# Editing a minibinder against a Haliotis protein

The target is Golgi-associated plant pathogenesis-related protein 1-like, from Haliotis.

Target sequence: MGTFVDEVVQCHNLVRTKHGVKELKLNADLTAHAQKWADKLASSGKFEHSNCDFRGENVGENIAMAWKPGGQTLSGKEACDMWYSEISKYDYNKAGFSSGTGHFTQMVWKGSNELGVGIAKGDDGKIYVVANYLPPGNYTGQFQDNVFPPK

Starting binder sequence: VEEEEEEFEIIMLGYRFFDENGEKKYVIIYLRIIPRGNKKGRAKVVVIDDDEEEEEEVEVEVADPEEKLERLLRKALRIFRQ

Backbone model:
């Protein structure tokens, strides 16, 4: 799934440049971490966030699952577009946590430097995507300093 | 053949956040899309955090057979009151 991972990185960095923050660096160990969770989701059929630390640290996490009858394909661009679509709801004049914008804010979080990406398909045809971010974003009280409008 | 009206697409999205105390939390968003025709697309938004689970199902009009999933998600989130 190298093409998927590359697309996710490229999509993140496209929007991060628009939002005036530095690009994320793909981290191979963080990718292995994300892939382990994606594999677990696919094998269990459950949609849950991970609780495992990465080297004793918390990580940010965006996850997605997609399914439709007859089979599903999911590109890295499509996954990112779903997460990024929340930008339409974000109010920069009232920067803060909102339950409908947290995928977007993590994607463009200034304080995050590295990205790991995993994808897995279950026997039932569900596709699971895990993106991990280091340092994590979405800290309550820190949105104003980490989330900026696009150019 | 009357098989097309039973097609559902399911999208689930989740993100992590950290509360005022630095405690790890998450939100899950669930979207179930019902095929068009005489049916409207439907989305179910479920918010899960430590203090309460909030669940709301919203109805989204599907006007175009090829409507992109992100557009449907955007419609659903606009209706969901946050």
């Amino acid at each position: 799934m190298g093409t998927f991972v590359d697309e996710v990185v490229q999509c993140h960095n496209l929007v991060r440049t628009k939002h005036g923050v530095k690009e994320l660096k793909l981290n191979a160990d963080l990718t292995a971490h994300a892939q382990k969770w994606a594999d677990k989701l696919a094998s269990s059929g459950k949609f849950e966030h991970s609780n495992c630390d990465f080297r004793g640290e918390n990580v940010g996490e965006n996850i997605a699952m997609a399914w439709k009858p007859g089979g599903q394909t999911l590109s890295g661009k499509e996954a990112c577009d779903m997460w990024y679509s929340e930008i339409s709801k974000y109010d920069y004049n009232k920067a803060g946590f909102s339950s409908g914008t947290g995928h977007f804010t993590q994607m463009v979080w200034k304080g995050s430097n590295e990205l790991g990406v995993g994808i897995a398909k279950g026997d039932d045809g569900k596709i699971y995507v895990v993106a991990n971010y280091l340092p994590p974003g979405n800290y309550t009280g820190q949105f104003q300093d980490n989330v900026f409008p696009p150019k | 053949v009357e098989e097309e009206e039973e097609e559902f697409e399911i999208i689930m999205l989740g993100y992590r956040f950290f509360d005022e105390n630095g405690e790890k939390k998450y939100v899950i968003i669930y979207l179930r899309i019902i095929p068009r025709g005489n049916k409207k697309g439907r989305a179910k938004v479920v918010v899960i955090d430590d203090d309460e689970e909030e669940e709301e199902e919203v109805e989204v009009e599907v006007a175009d057979p090829e409507e992109k999933l992100e557009r449907l998600l955007r419609k659903a989130l606009r209706i969901f009151r946050q």

All structures and binding changes here are computed predictions, not laboratory measurements.

## Trial 1

What does L69P do in the binder's helix?

Result: It is predicted to strengthen binding and becomes the current lead. Leucine and proline both rest against the target's Met82. Proline restricts the backbone, but the contacts do not explain the gain.

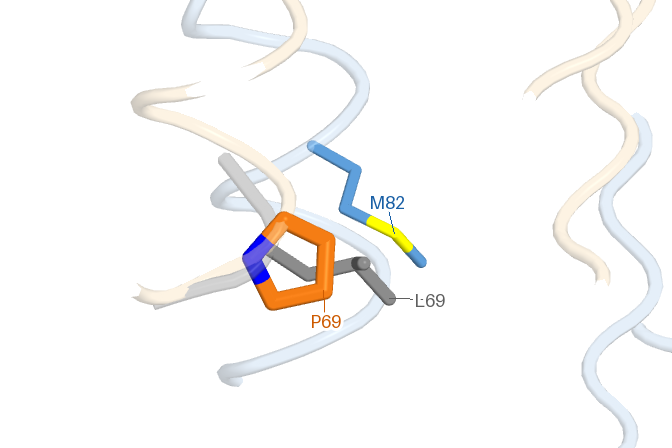
L69P beside Met82, with the old side chain gray, the new one orange and target residues blue. Throughout, dashed lines are the polar contacts of just the one model drawn; the description keeps to bonds found in a majority of the models.

## Trial 2

How do F18E, in the first strand, and F80N, in the helix, fare together?

Result: Predicted binding is about unchanged, so neither is kept. Glu18 loses the ring's packing against target Asn58 and Pro136 but retains backbone hydrogen bonds with Asn138 and Thr140. Asn80 only grazes target Lys89, where Phe80 made a backbone hydrogen bond.

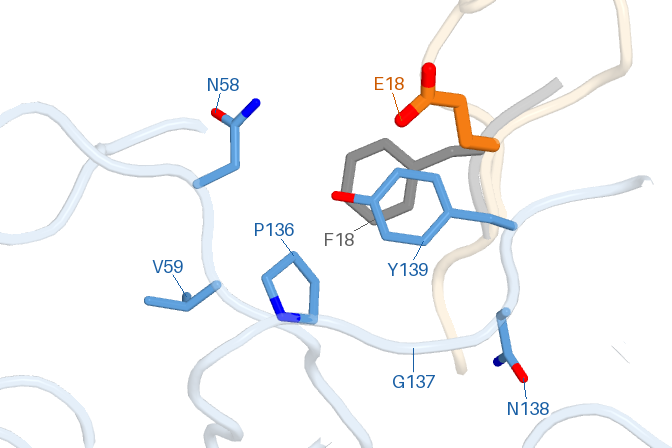
F18E with target Asn58, Pro136, Asn138 and Tyr139.

## Trial 3

And F18N alone?

Result: It ties in silico, and the current lead stands. Asn18 also loses target Asn58 and Pro136 while keeping the backbone bonds and packing against Tyr139. The backbone seems to matter more than the ring here.

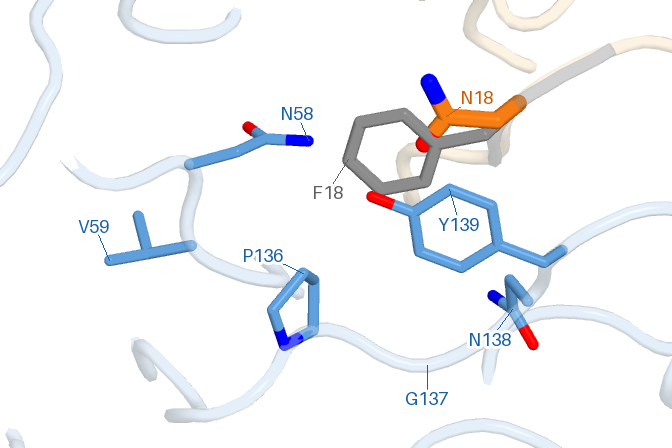
F18N with target Asn58, Pro136, Asn138 and Tyr139.

## Trial 4

What follows from Y15N, in the first strand?

Result: The edit is predicted to boost binding and joins L69P in the current lead. Asn15 gives up tyrosine's contacts with target Ser99 but keeps backbone bonds to His49 and His103 and packing against Gly102 and His103. A smaller residue may fit more easily, though no new contact accounts for the gain.

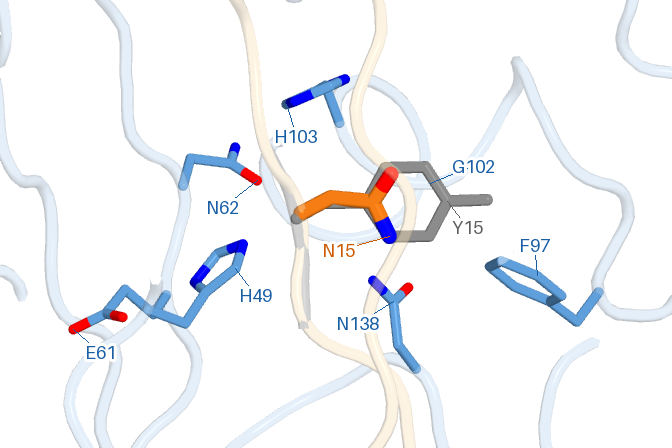
Y15N with target His49, Gly102 and His103.

## Trial 5

What about E9M with M12E, both in the first strand?

Result: The pair underperforms in silico and is dropped. Position 9 still touches target Lys68, and position 12 still touches Phe47 and Met65. One edit removes a negative charge near lysine and the other puts one against nonpolar side chains, so either could be responsible.

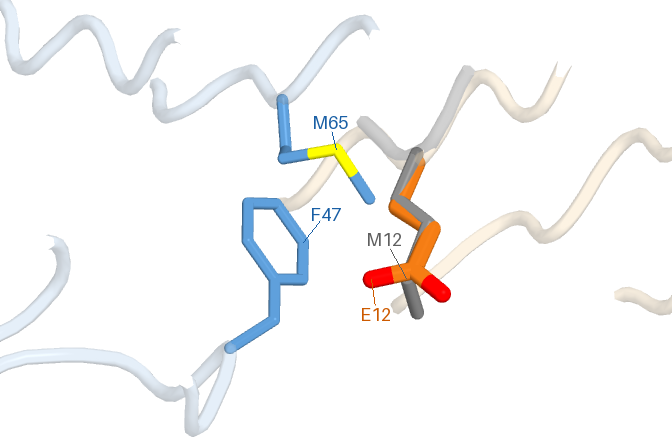
M12E with target Phe47 and Met65.

## Trial 6

Does L77I, in the helix, make a difference?

Result: It is predicted to weaken binding, so leucine stays. Both isomers lie against target Glu86 and Lys89, but binder Arg74 loses contact with target Ser85. Isoleucine branches close to the backbone, which may suit this helix less well.

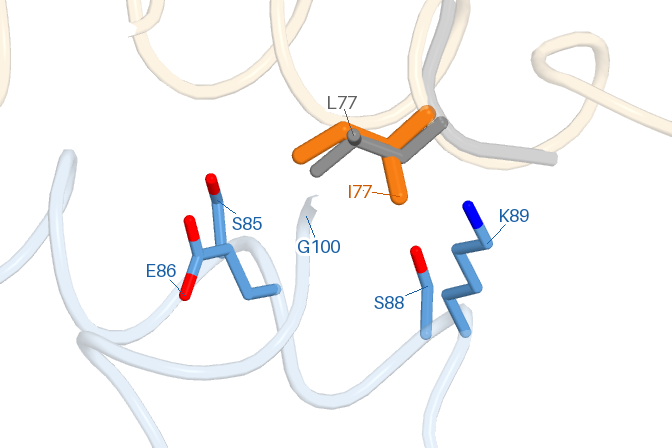
L77I with target Ser85, Glu86 and Lys89.

## Trial 7

How does I10H fare in the first strand?

Result: The prediction hardly moves, and the edit is not kept. Like isoleucine, histidine packs against target Trp67 and pairs with its backbone, suggesting some freedom of side chain here.

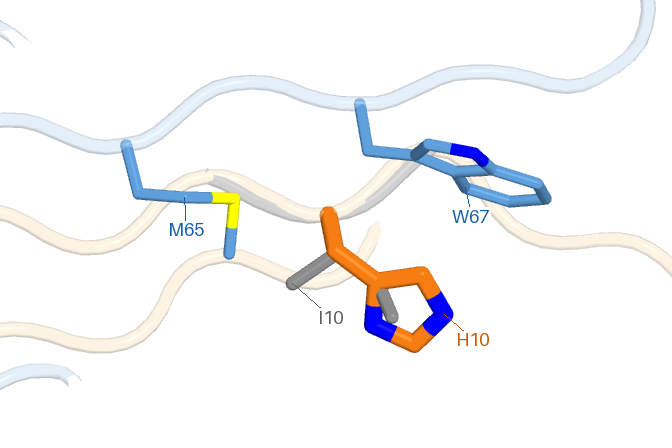
I10H with target Met65 and Trp67.

## Trial 8

What happens with Y26D and V27R in the second strand?

Result: This design comes out far behind in the prediction and is discarded. Position 26 still meets target His49, and position 27 still meets Phe97 and Ser99, but both now carry charges. Binder Arg16 also loses a hydrogen bond to target Ser50. The trial cannot separate the two edits.

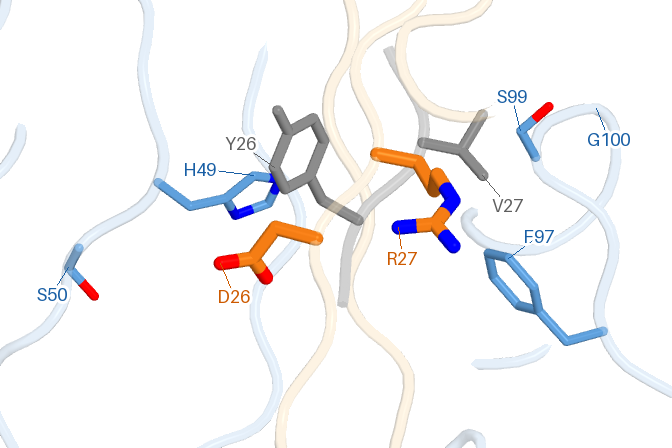
Y26D and V27R with target His49, Ser50, Phe97 and Ser99.

## Trial 9

What does E9M do by itself?

Result: It is predicted to bind worse, so glutamate stays. Methionine still touches target Lys68 but cannot complement its charge, a plausible cost even though no salt bridge was modelled. Binder Phe8 also loses contact with target Trp67. This edit could account for trial 5 without M12E.

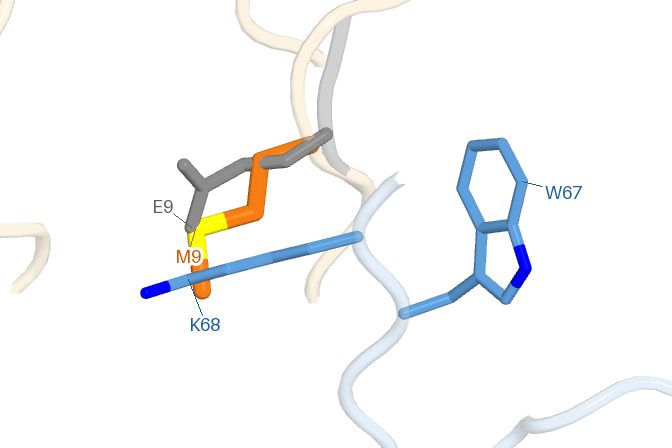
E9M with target Trp67 and Lys68.

## Trial 10

How does L77K compare with the current lead?

Result: Predicted binding weakens sharply, and the edit is dropped. Lys77 gains a salt bridge with target Glu86 and a backbone hydrogen bond to Lys89, yet stops packing against Lys89. Binder Pro69 also loses target Met82. With trial 6, this suggests that leucine's shape counts for more than an added charge pair.

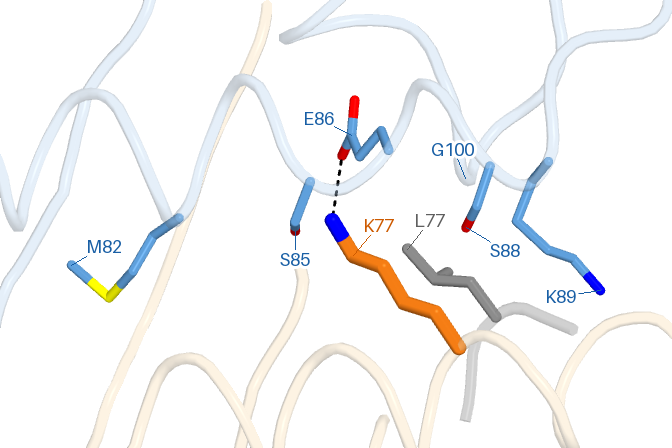
L77K with target Met82, Glu86 and Lys89.

## Trial 11

What comes of L13N, in the first strand?

Result: It underperforms badly in silico and is set aside. Leucine packs against target Ala64, Met82 and His103. Asparagine keeps only His103 of these and adds a hydrogen bond to Trp83, which apparently cannot repay the lost hydrophobic packing.

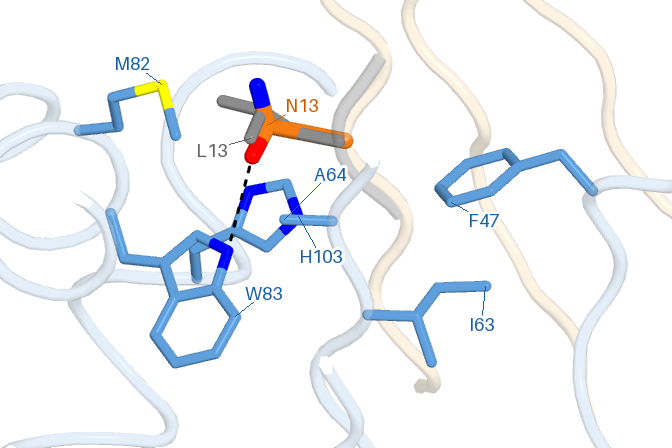
L13N with target Ala64, Met82, Trp83 and His103.

## Trial 12

And R16N, further along that strand?

Result: The edit is predicted to diminish binding, so arginine remains. Asn16 preserves backbone pairing with target Glu61 but loses the salt bridge to it and the hydrogen bonds to Ser50. Arginine's reach and charge probably both help.

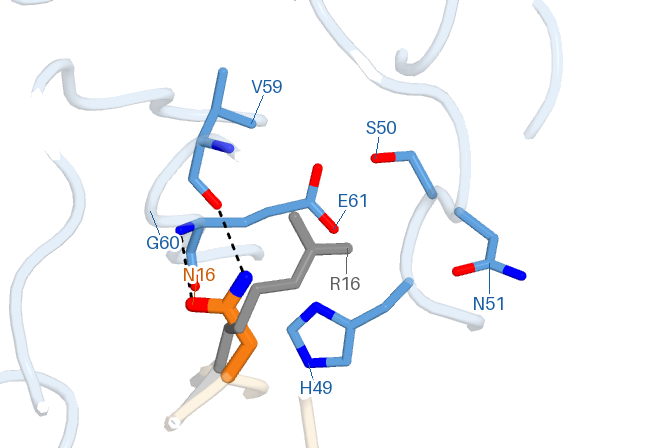
R16N with target Ser50, Val59 and Glu61.

## Trial 13

What does F18P do?

Result: It is predicted to bind far worse and is discarded. Pro18 touches target Pro136 and Tyr139, but the backbone bonds with Asn138 and Thr140 vanish, as does binder Arg16's salt bridge with target Glu61. Unlike the tolerated glutamate and asparagine, proline has no backbone NH to donate, which likely explains the difference.

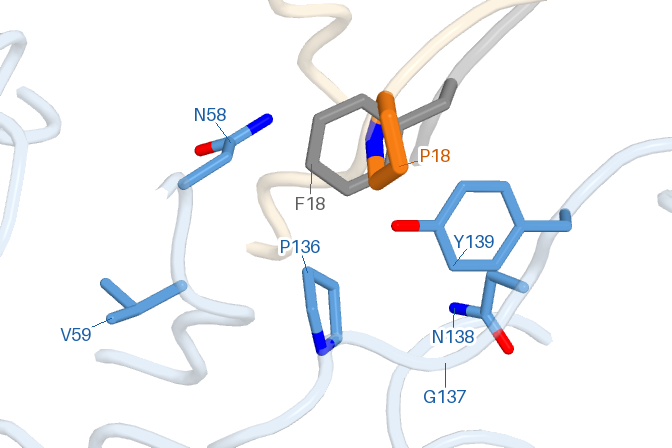
F18P with target Pro136, Asn138 and Tyr139.

## Trial 14

How does I28Y, in the second strand, fare alongside L77I?

Result: The pair falls far behind in the prediction, and neither is kept. Tyr28 retains target Phe47, adds packing against Glu48 and His49, and hydrogen-bonds to the His49 backbone. Ile77 loses target Glu86. L77I alone cost less, so tyrosine may add to the loss despite its extra contacts.

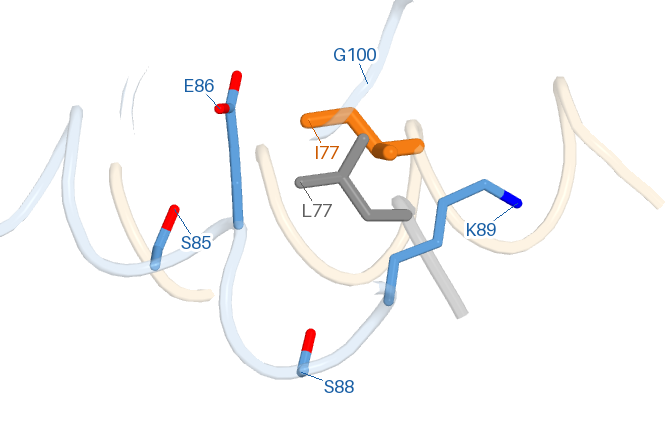
L77I with target Ser85, Glu86 and Lys89.

## Trial 15

What about F8T, in a loop, with F80L, in the helix?

Result: Together they outperform in silico, and both enter the current lead. Thr8 only brushes target Trp67, which Phe8 packed against, while Leu80 settles against Lys89, which Phe80 scarcely reached. Binder Leu13 gains packing with target Trp83, and binder Tyr26 a hydrogen bond to target Asn51. Neither edit can be credited alone.

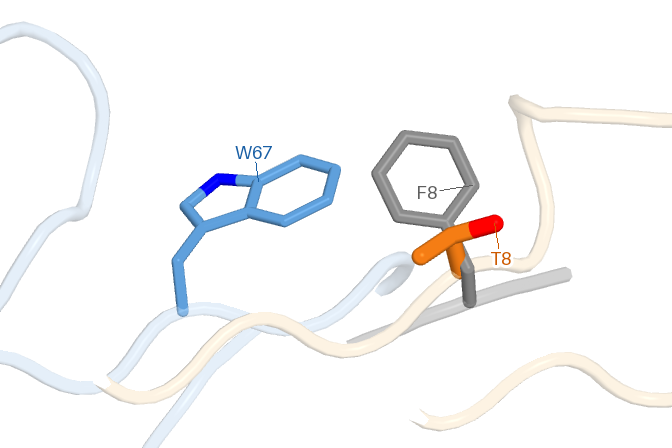
F8T with target Trp67.

## Trial 16

What does Y26D do without a partner edit?

Result: It is predicted to weaken binding greatly, so tyrosine stays. Asp26 still touches target His49 but loses the hydrogen bond to Asn51. As in trial 8, binder Arg16 loses a bond to target Ser50. The ring may help organize this patch, and its removal could explain that earlier loss without V27R.

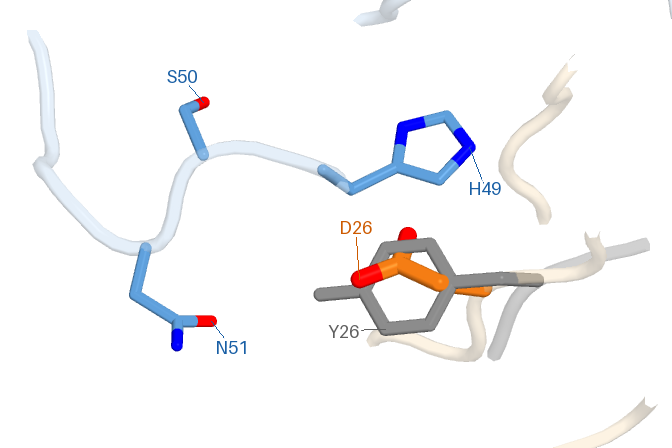
Y26D with target His49, Ser50 and Asn51.

## Trial 17

How do M12A and V27A, in the first and second strands, fare together?

Result: The design is predicted to bind much worse and is dropped. Ala12 still meets target Phe47 and Met65, and Ala27 still meets Phe97 and Ser99, but with less nonpolar surface. The binder's helix also loses contacts with target Met82, Ser85 and Lys89. Looser packing is a plausible cause, though each edit's share is unknown.

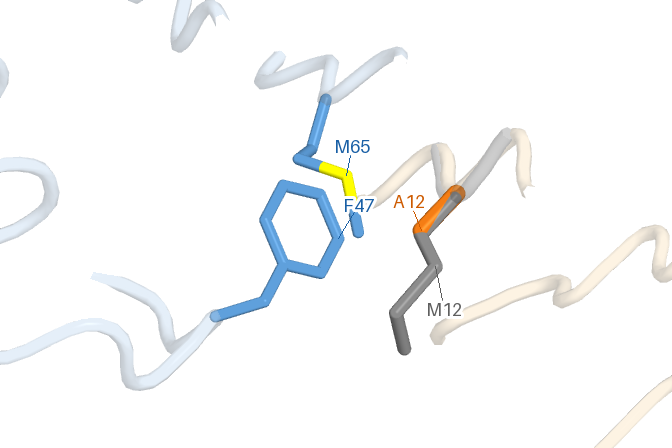
M12A with target Phe47 and Met65.

## Trial 18

What does L77I do now that Thr8 and Leu80 are in place?

Result: It again comes out behind in the prediction, and leucine stays. Ile77 keeps target Glu86 and Lys89, while binder Val27 and Val47 lose target Ser99, and binder Tyr26 its bond to target Asn51. The repeated loss suggests a preference for leucine's shape.

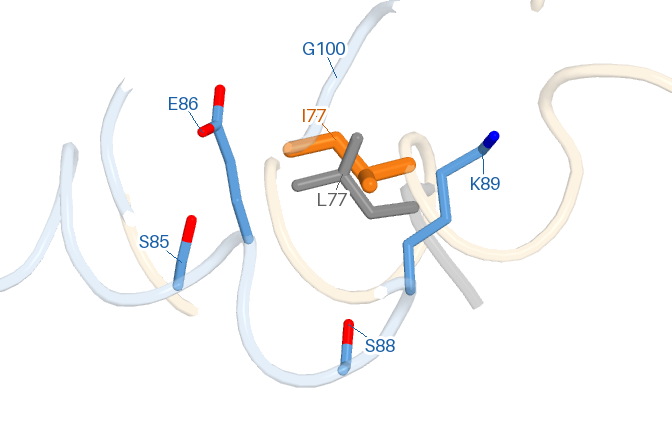
L77I with target Glu86 and Lys89.

## What the predictions favor

The best design comes from trial 15 and carries F8T, Y15N, L69P and F80L. It is predicted to bind far better than the starting binder, with a confidently modelled interface.

Final sequence: VEEEEEETEIIMLGNRFFDENGEKKYVIIYLRIIPRGNKKGRAKVVVIDDDEEEEEEVEVEVADPEEKPERLLRKALRILRQ

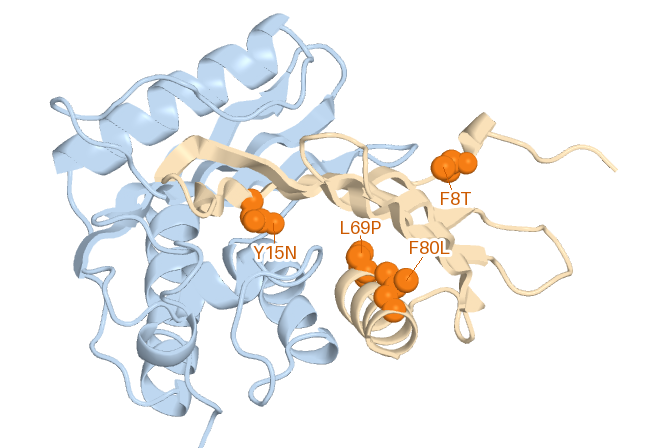
The final complex, with the target pale blue, the binder pale orange and the changed side chains as orange spheres.

The predictions favor a binder whose first strand makes backbone hydrogen bonds with target Trp67, Met65, Ile63 and Glu61, continuing to Asn138 and Thr140. Along that strand, they prefer glutamate at 9 near target Lys68, hydrophobic leucine at 13 against Ala64 and Met82, asparagine over tyrosine at 15, and arginine at 16 for Glu61. Position 10 accepts histidine, and 18 accepts polar residues that preserve its backbone bonds.

In the second strand, tyrosine at 26 suits target His49 and Asn51. Binder Met12, Val27 and Ile28 are sensible nonpolar residues to retain, though they were edited only in pairs. The helix does best with proline at 69 and leucine at 77, the latter against target Glu86 and Lys89. Leu80 is supported only together with Thr8.

The edits to avoid most are proline at 18, asparagine at 13, aspartate at 26 and lysine at 77. In these predictions, a new hydrogen bond or salt bridge does not make up for displacing a well-fitted leucine.